Biochemist: This site on the DUF1902 domain-containing protein from Xanthomonas combines a helix of mixed greasy and charged residues with a largely polar N-terminal stretch. How does one nanobody suit both?

The target: MTRETTQMKIFQIDDMEWWIGQDAETVRAAVQDEQGRTEEDLEDFEEVSDESLDVLMFQDTDEDELPTSAPRTFREQLAIEVAEGGQFPRLFAAESY

The starting nanobody: EVQLVESGGGLVQAGGSLRLFCAASGFTLGGSIMAWLRQAPGKRREWVALILSSDGTRYAKSVKDRFTISRDNAKNTVSLQMNSLKPEDTAIYFCAKFSFSNSGMSLSWGQGTQVTVSS

Backbone model:
């Protein structure tokens, strides 16, 4: 069997945002560069634990932030994001204001 | 030891059908997140179909309504039914497993099975 490992993880930036990426340093740098955030703004930055992937829920929404599908776990959404590909790191999920 | 063995590939005429199988061992398939990927010559490996732990399914736009992913937990197999095949579907098809740990999410796949669709 051929096996390739991509260590993709979820990071909580603050109470409102989560990002997907390979490691904390790369994700933190990307957030600071893209959003102009200070180190104080990211004092609560942390990796989402494996157990939390089944507790945190992801919701698809339309432009009015209304649900368009049943919610799914962050674990399932992480698999979808990696399968679909694209550039990492990037925004994974955000709470509505 | 996790093992994934793909089978069922072959040569088929455009418009035909094939069913691929993935024999999984070393883990329990029920509740796992599984996928089919494919890679055509000279192209990047691309996602084809996904079956979630909830049994929800997702498909790449190019195969939607033609391909169906399913699993048989009693046999520990994942299948891909491929209908209305096109020459563009020619590729090596891989069965893939998502694994999760405190080190993050990782993906592994087997050796693949060749599907060739002729005009």
């Amino acid at each position: 069997m051929t096996r390739e490992t991509t260590q993709m993880k979820i990071f909580q930036i603050d109470d409102m945002e989560w990002w997907i990426g390979q490691d904390a340093e790369t994700v933190r740098a990307a957030v600071q560069d893209e959003q102009g955030r200070t180190e104080e703004d990211l004092e609560d930055f942390e990796e989402v634990s494996d157990e939390s992937l089944d507790v945190l829920m992801f919701q698809d929404t339309d432009e009015d932030e209304l649900p368009t599908s049943a919610p799914r776990t962050f674990r399932e959404q992480l698999a979808i994001e990696v399968a679909e590909g694209g550039q990492f790191p990037r925004l994974f999920a955000a709470e509505s204001y | 030891e996790v093992q994934l063995v793909e089978s069922g590939g072959g040569l088929v005429q455009a418009g035909g059908s094939l069913r691929l199988f993935c024999a999984a061992s070393g883990f329990t398939l029920g509740g796992s997140i599984m996928a089919w990927l494919r890679q055509a010559p000279g192209k990047r490996r691309e996602w084809v179909a996904l079956i979630l732990s909830s049994d929800g399914t997702r498909y790449a736009k190019s195969v939607k309504d033609r391909f169906t992913i399913s699993r048989d937990n009693a046999k520990n197999t994942v299948s891909l039914q491929m209908n209305s095949l096109k020459p563009e579907d020619t590729a090596i098809y891989f069965c893939a497993k998502f694994s999760f740990s405190n080190s993050g999410m990782s993906l592994s796949w087997g050796q693949g099975t060749q599907v060739t669709v002729s005009s």

Structural biologist: It begins with CDR2 against the helix and CDR3 spanning both surfaces. All structures and outcomes here come from computation, not measurement. Numbering runs sequentially along each chain rather than by an antibody scheme.

Biochemist: The first trial changes the binder's leucine 50 to isoleucine and phenylalanine 98 to histidine. Leu50 rests on target Ile80, and Phe98 on Ala79 and Val82. What happens?

Structural biologist: By the score it is far inferior to the start, which remains the incumbent, our best so far. No reliable pose emerges. Histidine may be too polar for that patch, but either change could be responsible.

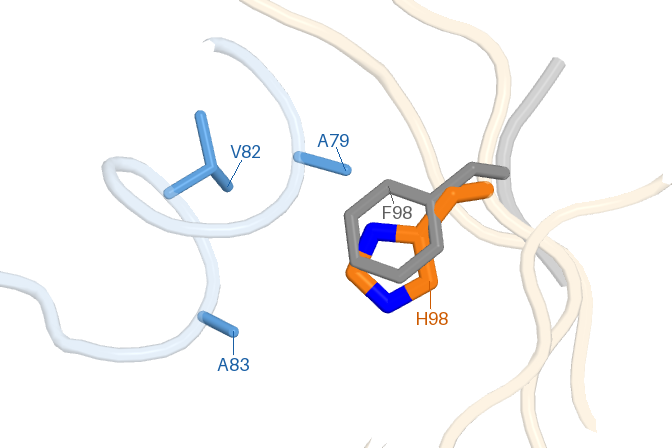
Phenylalanine 98 to histidine, overlaid on the earlier pose, with the old side chain gray, the new orange, and target Ala79, Val82 and Ala83 blue. These views use one predicted model apiece and draw its polar contacts as dashes; the text follows the consensus of the predictions, so the two can differ.

Biochemist: And serine 99 to glycine with phenylalanine 100 to methionine? Ser99 has no steady partner, while Phe100 lies against target Arg75.

Structural biologist: About level, so the incumbent stays. Met100 only grazes target Asp50, Leu53 and Arg75. New hydrogen bonds elsewhere, to target Lys9 and Glu4, may offset the lost packing.

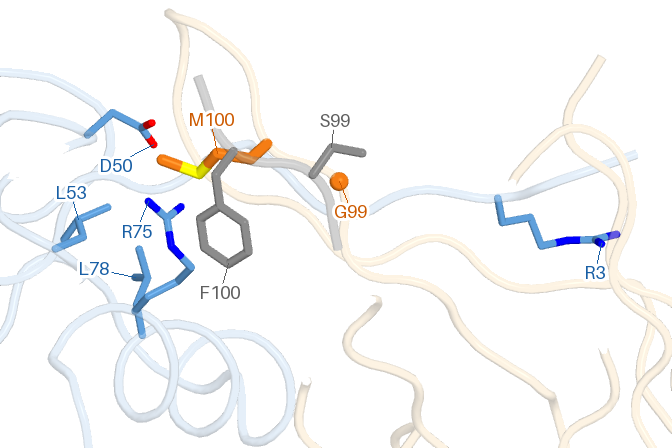
Serine 99 to glycine and phenylalanine 100 to methionine, with target Asp50, Leu53 and Arg75.

Biochemist: Next is serine 101 to lysine with serine 103 to tyrosine. Ser101 brushes target Asp50, and Ser103 brushes Gln7 and Lys9.

Structural biologist: That pair is far inferior and cannot be placed with confidence. Larger side chains might crowd the loop, though there are no contacts to confirm it.

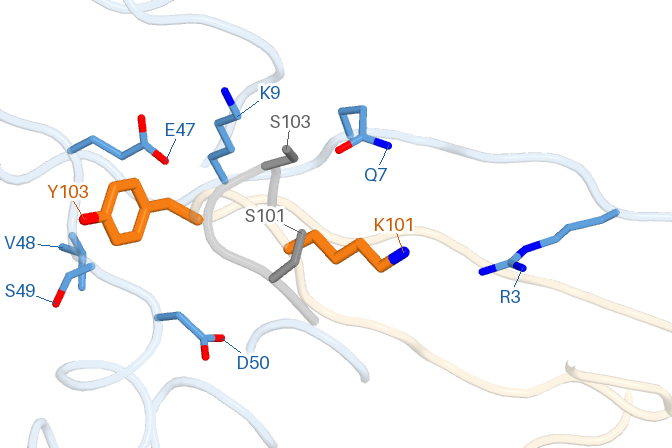
Serine 101 to lysine and serine 103 to tyrosine, overlaid on the earlier pose near target Gln7, Lys9 and Asp50.

Biochemist: What about serine 103 to proline alone, from that same spot beside target Gln7 and Lys9?

Structural biologist: Inferior by the score. Pro103 hardly reaches Gln7, and binder Ile33 and Ser108 lose their packing on target Arg75 and Arg3, respectively. Proline's rigid backbone may distort the loop.

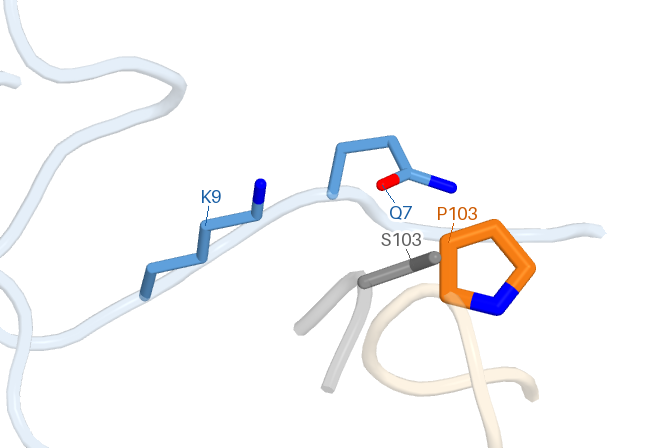
Serine 103 to proline, with target Gln7 and Lys9.

Biochemist: Binder Leu107 skims target Glu4, Thr5 and Thr6. How does leucine 107 to tryptophan fare?

Structural biologist: It is inferior. The ring does settle against target Val82 and Ala83, so the contacts don't explain the loss.

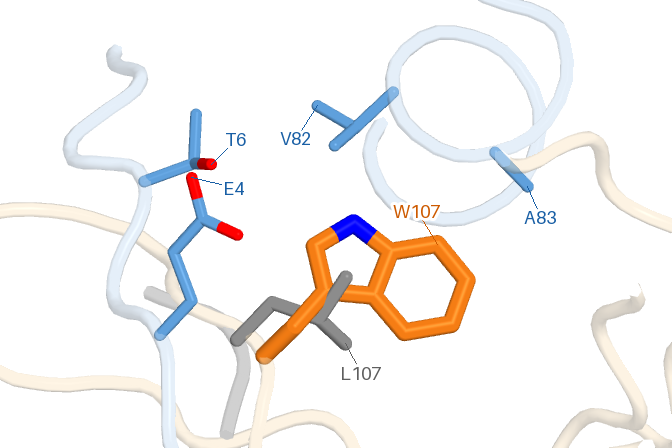
Leucine 107 to tryptophan, with target Glu4, Thr6, Val82 and Ala83.

Biochemist: Now phenylalanine 100 to tyrosine and methionine 105 to aspartate. Phe100 meets target Arg75, while Met105 pairs its backbone with target Met8 and touches Leu78 and Val82.

Structural biologist: The result is inferior. Tyr100 still meets Arg75, but Asp105 pairs with target Thr6 instead and loses the helix contacts. A carboxylate probably suits that nonpolar surface poorly, although the trial doesn't isolate it.

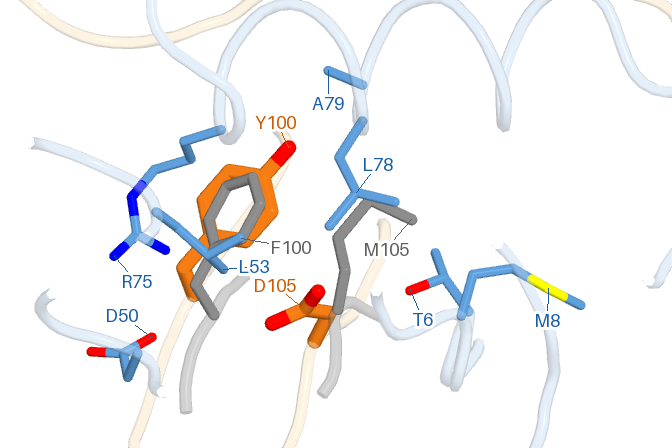
Phenylalanine 100 to tyrosine and methionine 105 to aspartate, with target Thr6, Met8, Arg75 and Leu78.

Biochemist: Then asparagine 102 to glycine with leucine 107 to methionine? Asn102 lightly touches target Glu47 and Asp50, as Leu107 does Glu4 through Thr6.

Structural biologist: Superior by the score, and both changes carry forward. Gly102 only brushes Asp50. Met107 makes backbone hydrogen bonds with target Thr5 and packs against Thr5 and Ala83. Binder Ser103 gains a hydrogen bond to target Glu47, and binder Arg58 a salt bridge to Glu76, though Ile33 and Leu52 give up some packing on the target helix. Flexible methionine may bridge the two surfaces while glycine relaxes the loop; the credit can't be divided.

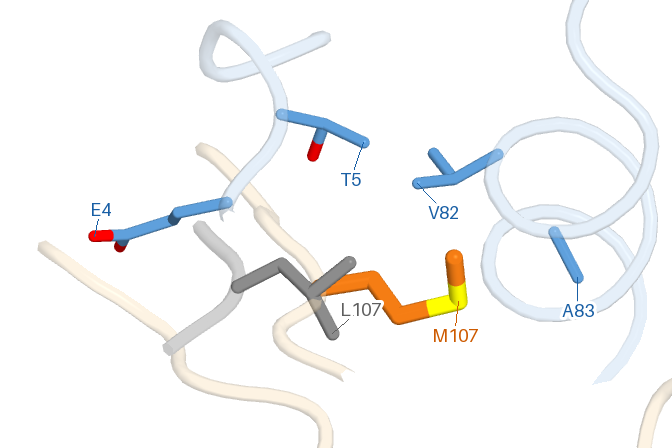
Leucine 107 to methionine, with target Glu4, Thr5, Val82 and Ala83.

Biochemist: Binder Ser103 now bonds to target Glu47 and leans on Ser49 and Asp50. What does serine 103 to glycine do?

Structural biologist: The score is essentially unchanged, and serine stays. Gly103 trades those contacts for glancing ones, suggesting that the hydroxyl is dispensable.

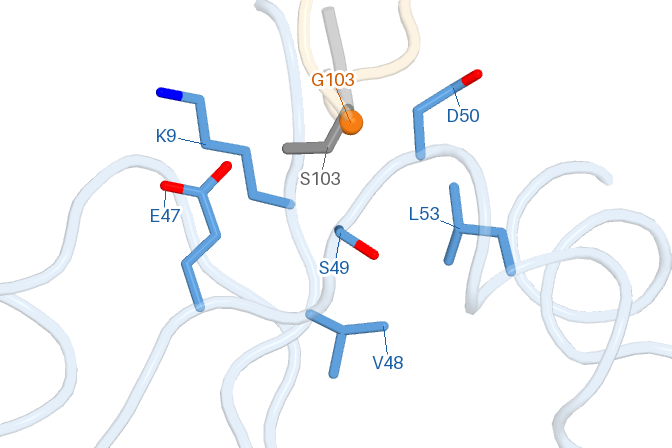
Serine 103 to glycine, with target Glu47, Ser49 and Asp50.

Biochemist: And phenylalanine 98 to isoleucine, where the ring currently covers target Ala79?

Structural biologist: Far inferior. Ile98 still touches Ala79, and other binder residues even gain packing, so contacts alone don't account for it. Perhaps a flat ring fits over the small alanine better than a branched chain can.

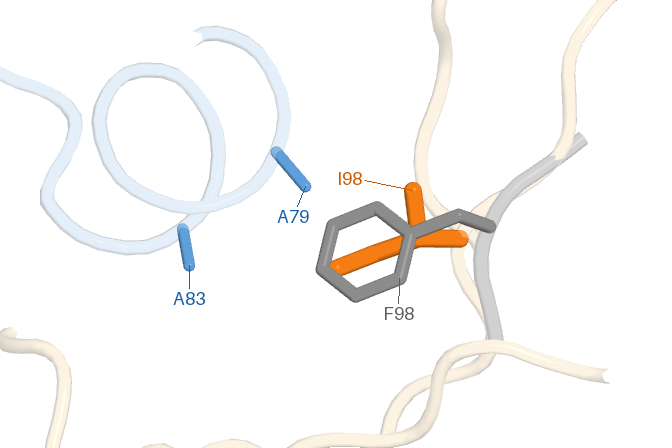
Phenylalanine 98 to isoleucine, with target Ala79 and Ala83.

Biochemist: Take leucine 52 to phenylalanine with methionine 105 to isoleucine. Leu52 contacts target Glu76; Met105 pairs with target Met8 and now sits on Leu78 and Ala79.

Structural biologist: This design is superior and becomes the incumbent. Phe52 reaches target Ile80 as well as Glu76. Ile105 keeps methionine's contacts and adds packing against Met8, while binder Arg58 moves its salt bridge to target Asp60. Fuller nonpolar contact at either position plausibly helps.

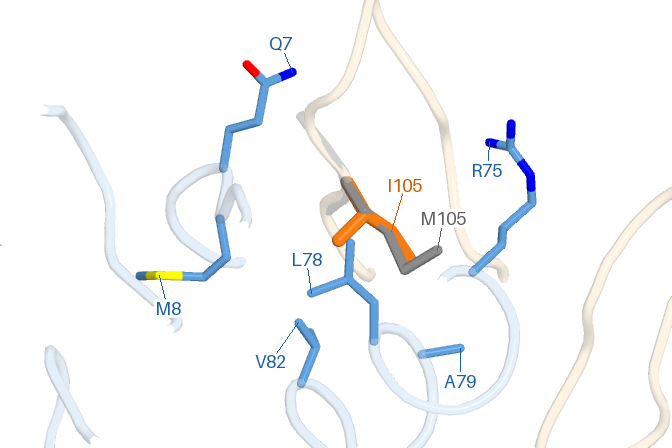
Methionine 105 to isoleucine, with target Met8, Leu78 and Ala79.

Biochemist: What of phenylalanine 98 to tryptophan and isoleucine 105 to leucine? Phe98 now spans target Ala79, Val82 and Ala83, and Ile105 touches Met8, Leu78 and Ala79.

Structural biologist: Inferior by a wide margin. Trp98 hydrogen-bonds to the Ala79 backbone but leaves Val82. Leu105 keeps the backbone pairing, yet its packing shifts from Met8 to Val82, and binder Leu50 loses target Ile80. Both replacements are hydrophobic, so shape is the likely problem.

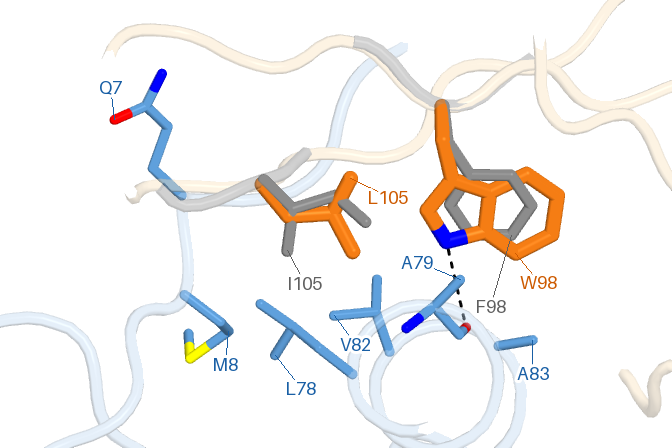
Phenylalanine 98 to tryptophan and isoleucine 105 to leucine, with target Met8, Ala79 and Val82.

Biochemist: Next, glycine 102 to phenylalanine and isoleucine 105 to aspartate. Gly102 grazes target Asp50, and Ile105 sits between Met8 and the helix.

Structural biologist: The variant is far inferior, with no dependable pose. Burying a charge could be costly, as could putting bulk where glycine was.

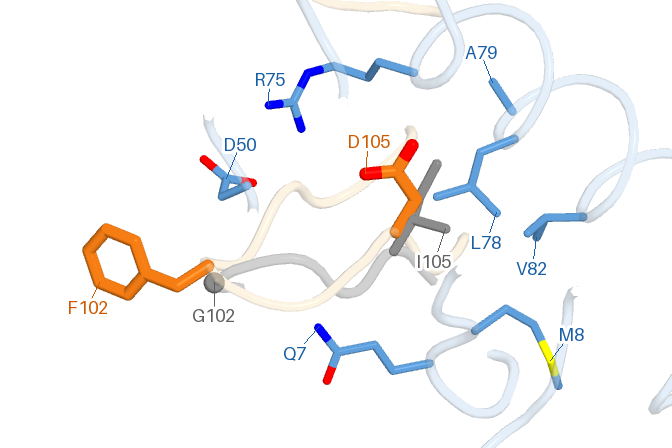
Glycine 102 to phenylalanine and isoleucine 105 to aspartate, with target Met8, Asp50 and Leu78.

Biochemist: How about leucine 50 to glutamine with phenylalanine 52 to tyrosine? Both old residues touch target Ile80, and Phe52 also meets Glu76.

Structural biologist: By the score, far inferior. Gln50 hydrogen-bonds to the Glu76 backbone and Tyr52 stays against Glu76, but neither covers Ile80. The salt bridge to target Asp60 also goes. New framework contacts appear, but they seemingly can't repay uncovering a hydrophobic side chain.

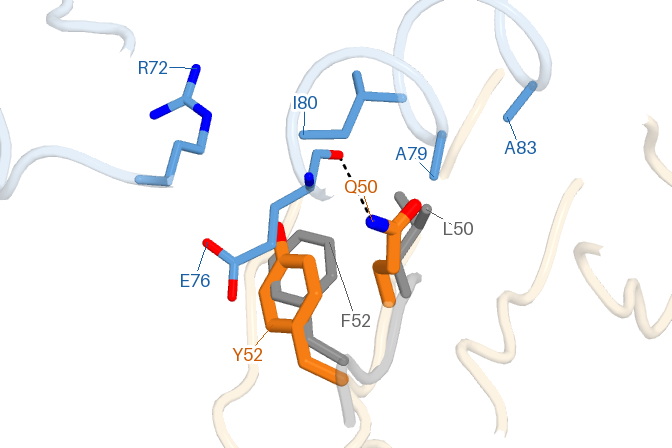
Leucine 50 to glutamine and phenylalanine 52 to tyrosine, with target Glu76 and Ile80.

Biochemist: Binder Gly104 has only faint contact with target Gln7, Met8 and Lys9. What follows from glycine 104 to alanine?

Structural biologist: A superior design, and the new incumbent. Ala104 nestles against Gln7 and Lys9, and binder Phe100 picks up target Leu53. The added methyl probably fills a small gap and may steady the backbone.

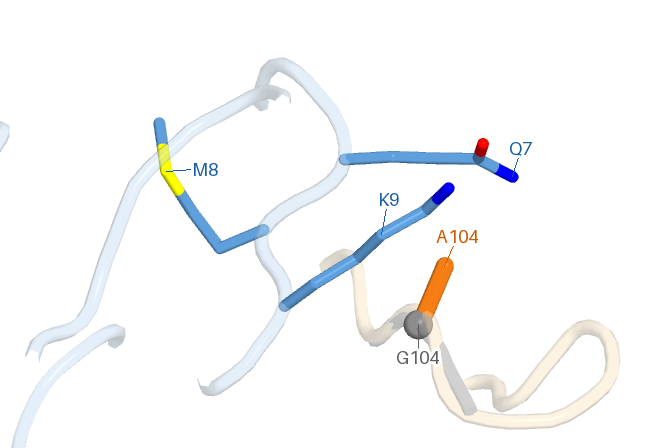
Glycine 104 to alanine, with target Gln7, Met8 and Lys9.

Biochemist: Then isoleucine 105 to aspartate with methionine 107 to leucine? Ile105 holds target Met8, Leu78 and Ala79, while Met107 holds Thr5 and Ala83.

Structural biologist: That is far inferior, and its placement is uncertain. Every trial containing Asp105 loses, consistent with a penalty for buried charge, though aspartate never appears alone.

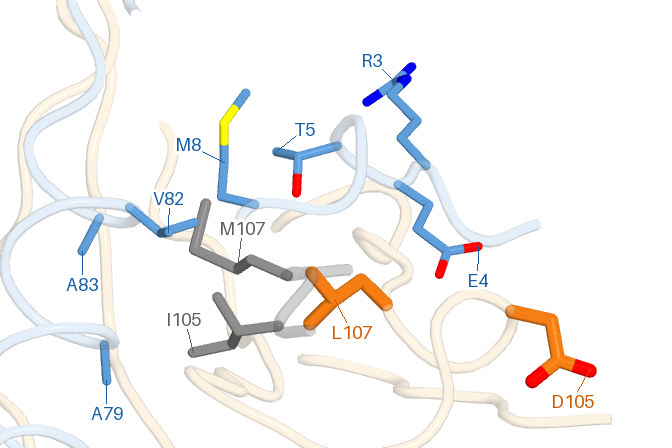
Isoleucine 105 to aspartate and methionine 107 to leucine, overlaid on the earlier pose near target Thr5, Met8 and Ala83.

Biochemist: And serine 54 to valine with phenylalanine 98 to arginine? Ser54 just reaches target Glu76; Phe98 covers Ala79, Val82 and Ala83.

Structural biologist: It comes out far inferior by the score, without a trustworthy pose. Arginine's charge on that nonpolar patch is the likelier cause, but valine can't be cleared.

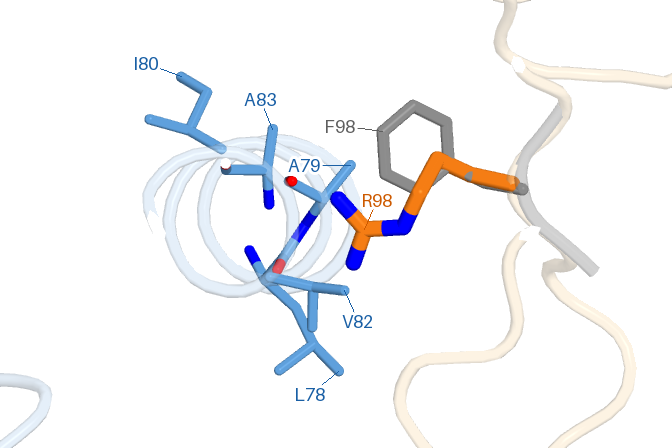
Phenylalanine 98 to arginine, overlaid on the earlier pose near target Ala79, Val82 and Ala83.

Biochemist: What about serine 101 to aspartate and serine 103 to glycine? Ser101 now brushes target Gln7, and Ser103 bonds to Glu47 while touching Ser49 and Asp50.

Structural biologist: Roughly a tie, so neither is kept. Asp101 still brushes Gln7, and Gly103 makes only light contacts. Neither serine seems essential.

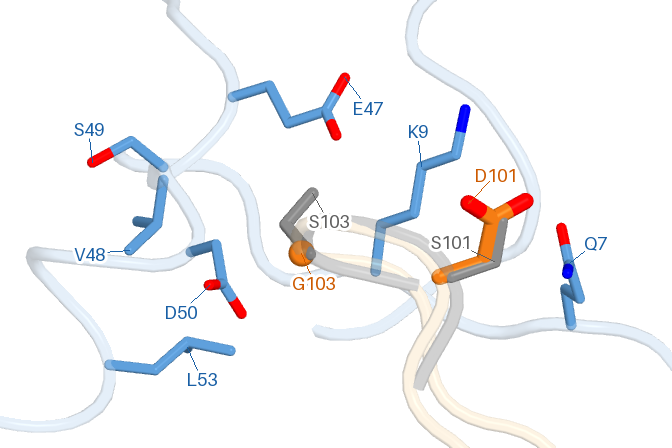
Serine 101 to aspartate and serine 103 to glycine, with target Gln7, Glu47 and Asp50.

Biochemist: Which design is best overall?

Structural biologist: The incumbent carrying Phe52, Gly102, Ala104, Ile105 and Met107. It is far superior to the start by the score, and its interface is predicted with confidence.

Its sequence: EVQLVESGGGLVQAGGSLRLFCAASGFTLGGSIMAWLRQAPGKRREWVALIFSSDGTRYAKSVKDRFTISRDNAKNTVSLQMNSLKPEDTAIYFCAKFSFSGSAISMSWGQGTQVTVSS

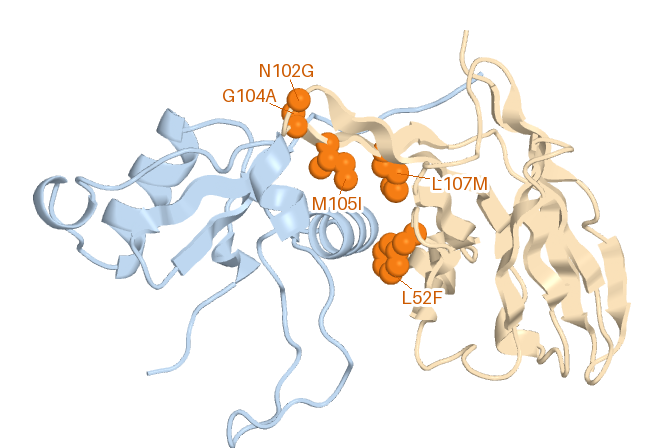
The final complex, with the target pale blue, the binder pale orange, and side chains that differ from the start as orange spheres.

Biochemist: So what does this target want from a binder?

Structural biologist: The predictions favor closely fitted nonpolar cover for the helix: binder Phe98 over target Ala79, Val82 and Ala83, and binder Leu50 and Phe52 on Ile80. They also favor backbone pairing along the N-terminal stretch, from binder Ile105, Met107 and Trp109 to target Met8, Thr5 and Arg3, with the first two side chains reaching across to the helix. The preceding binder loop does well with small residues: glycine at 102, serine or glycine at 103, and alanine at 104.

They argue against replacing the binder's Phe98, and against proline at 103 or tryptophan at 107. On the weaker evidence of paired changes, they also disfavor charge at 105, added polarity at 50 and 52, and bulky residues from 101 to 103.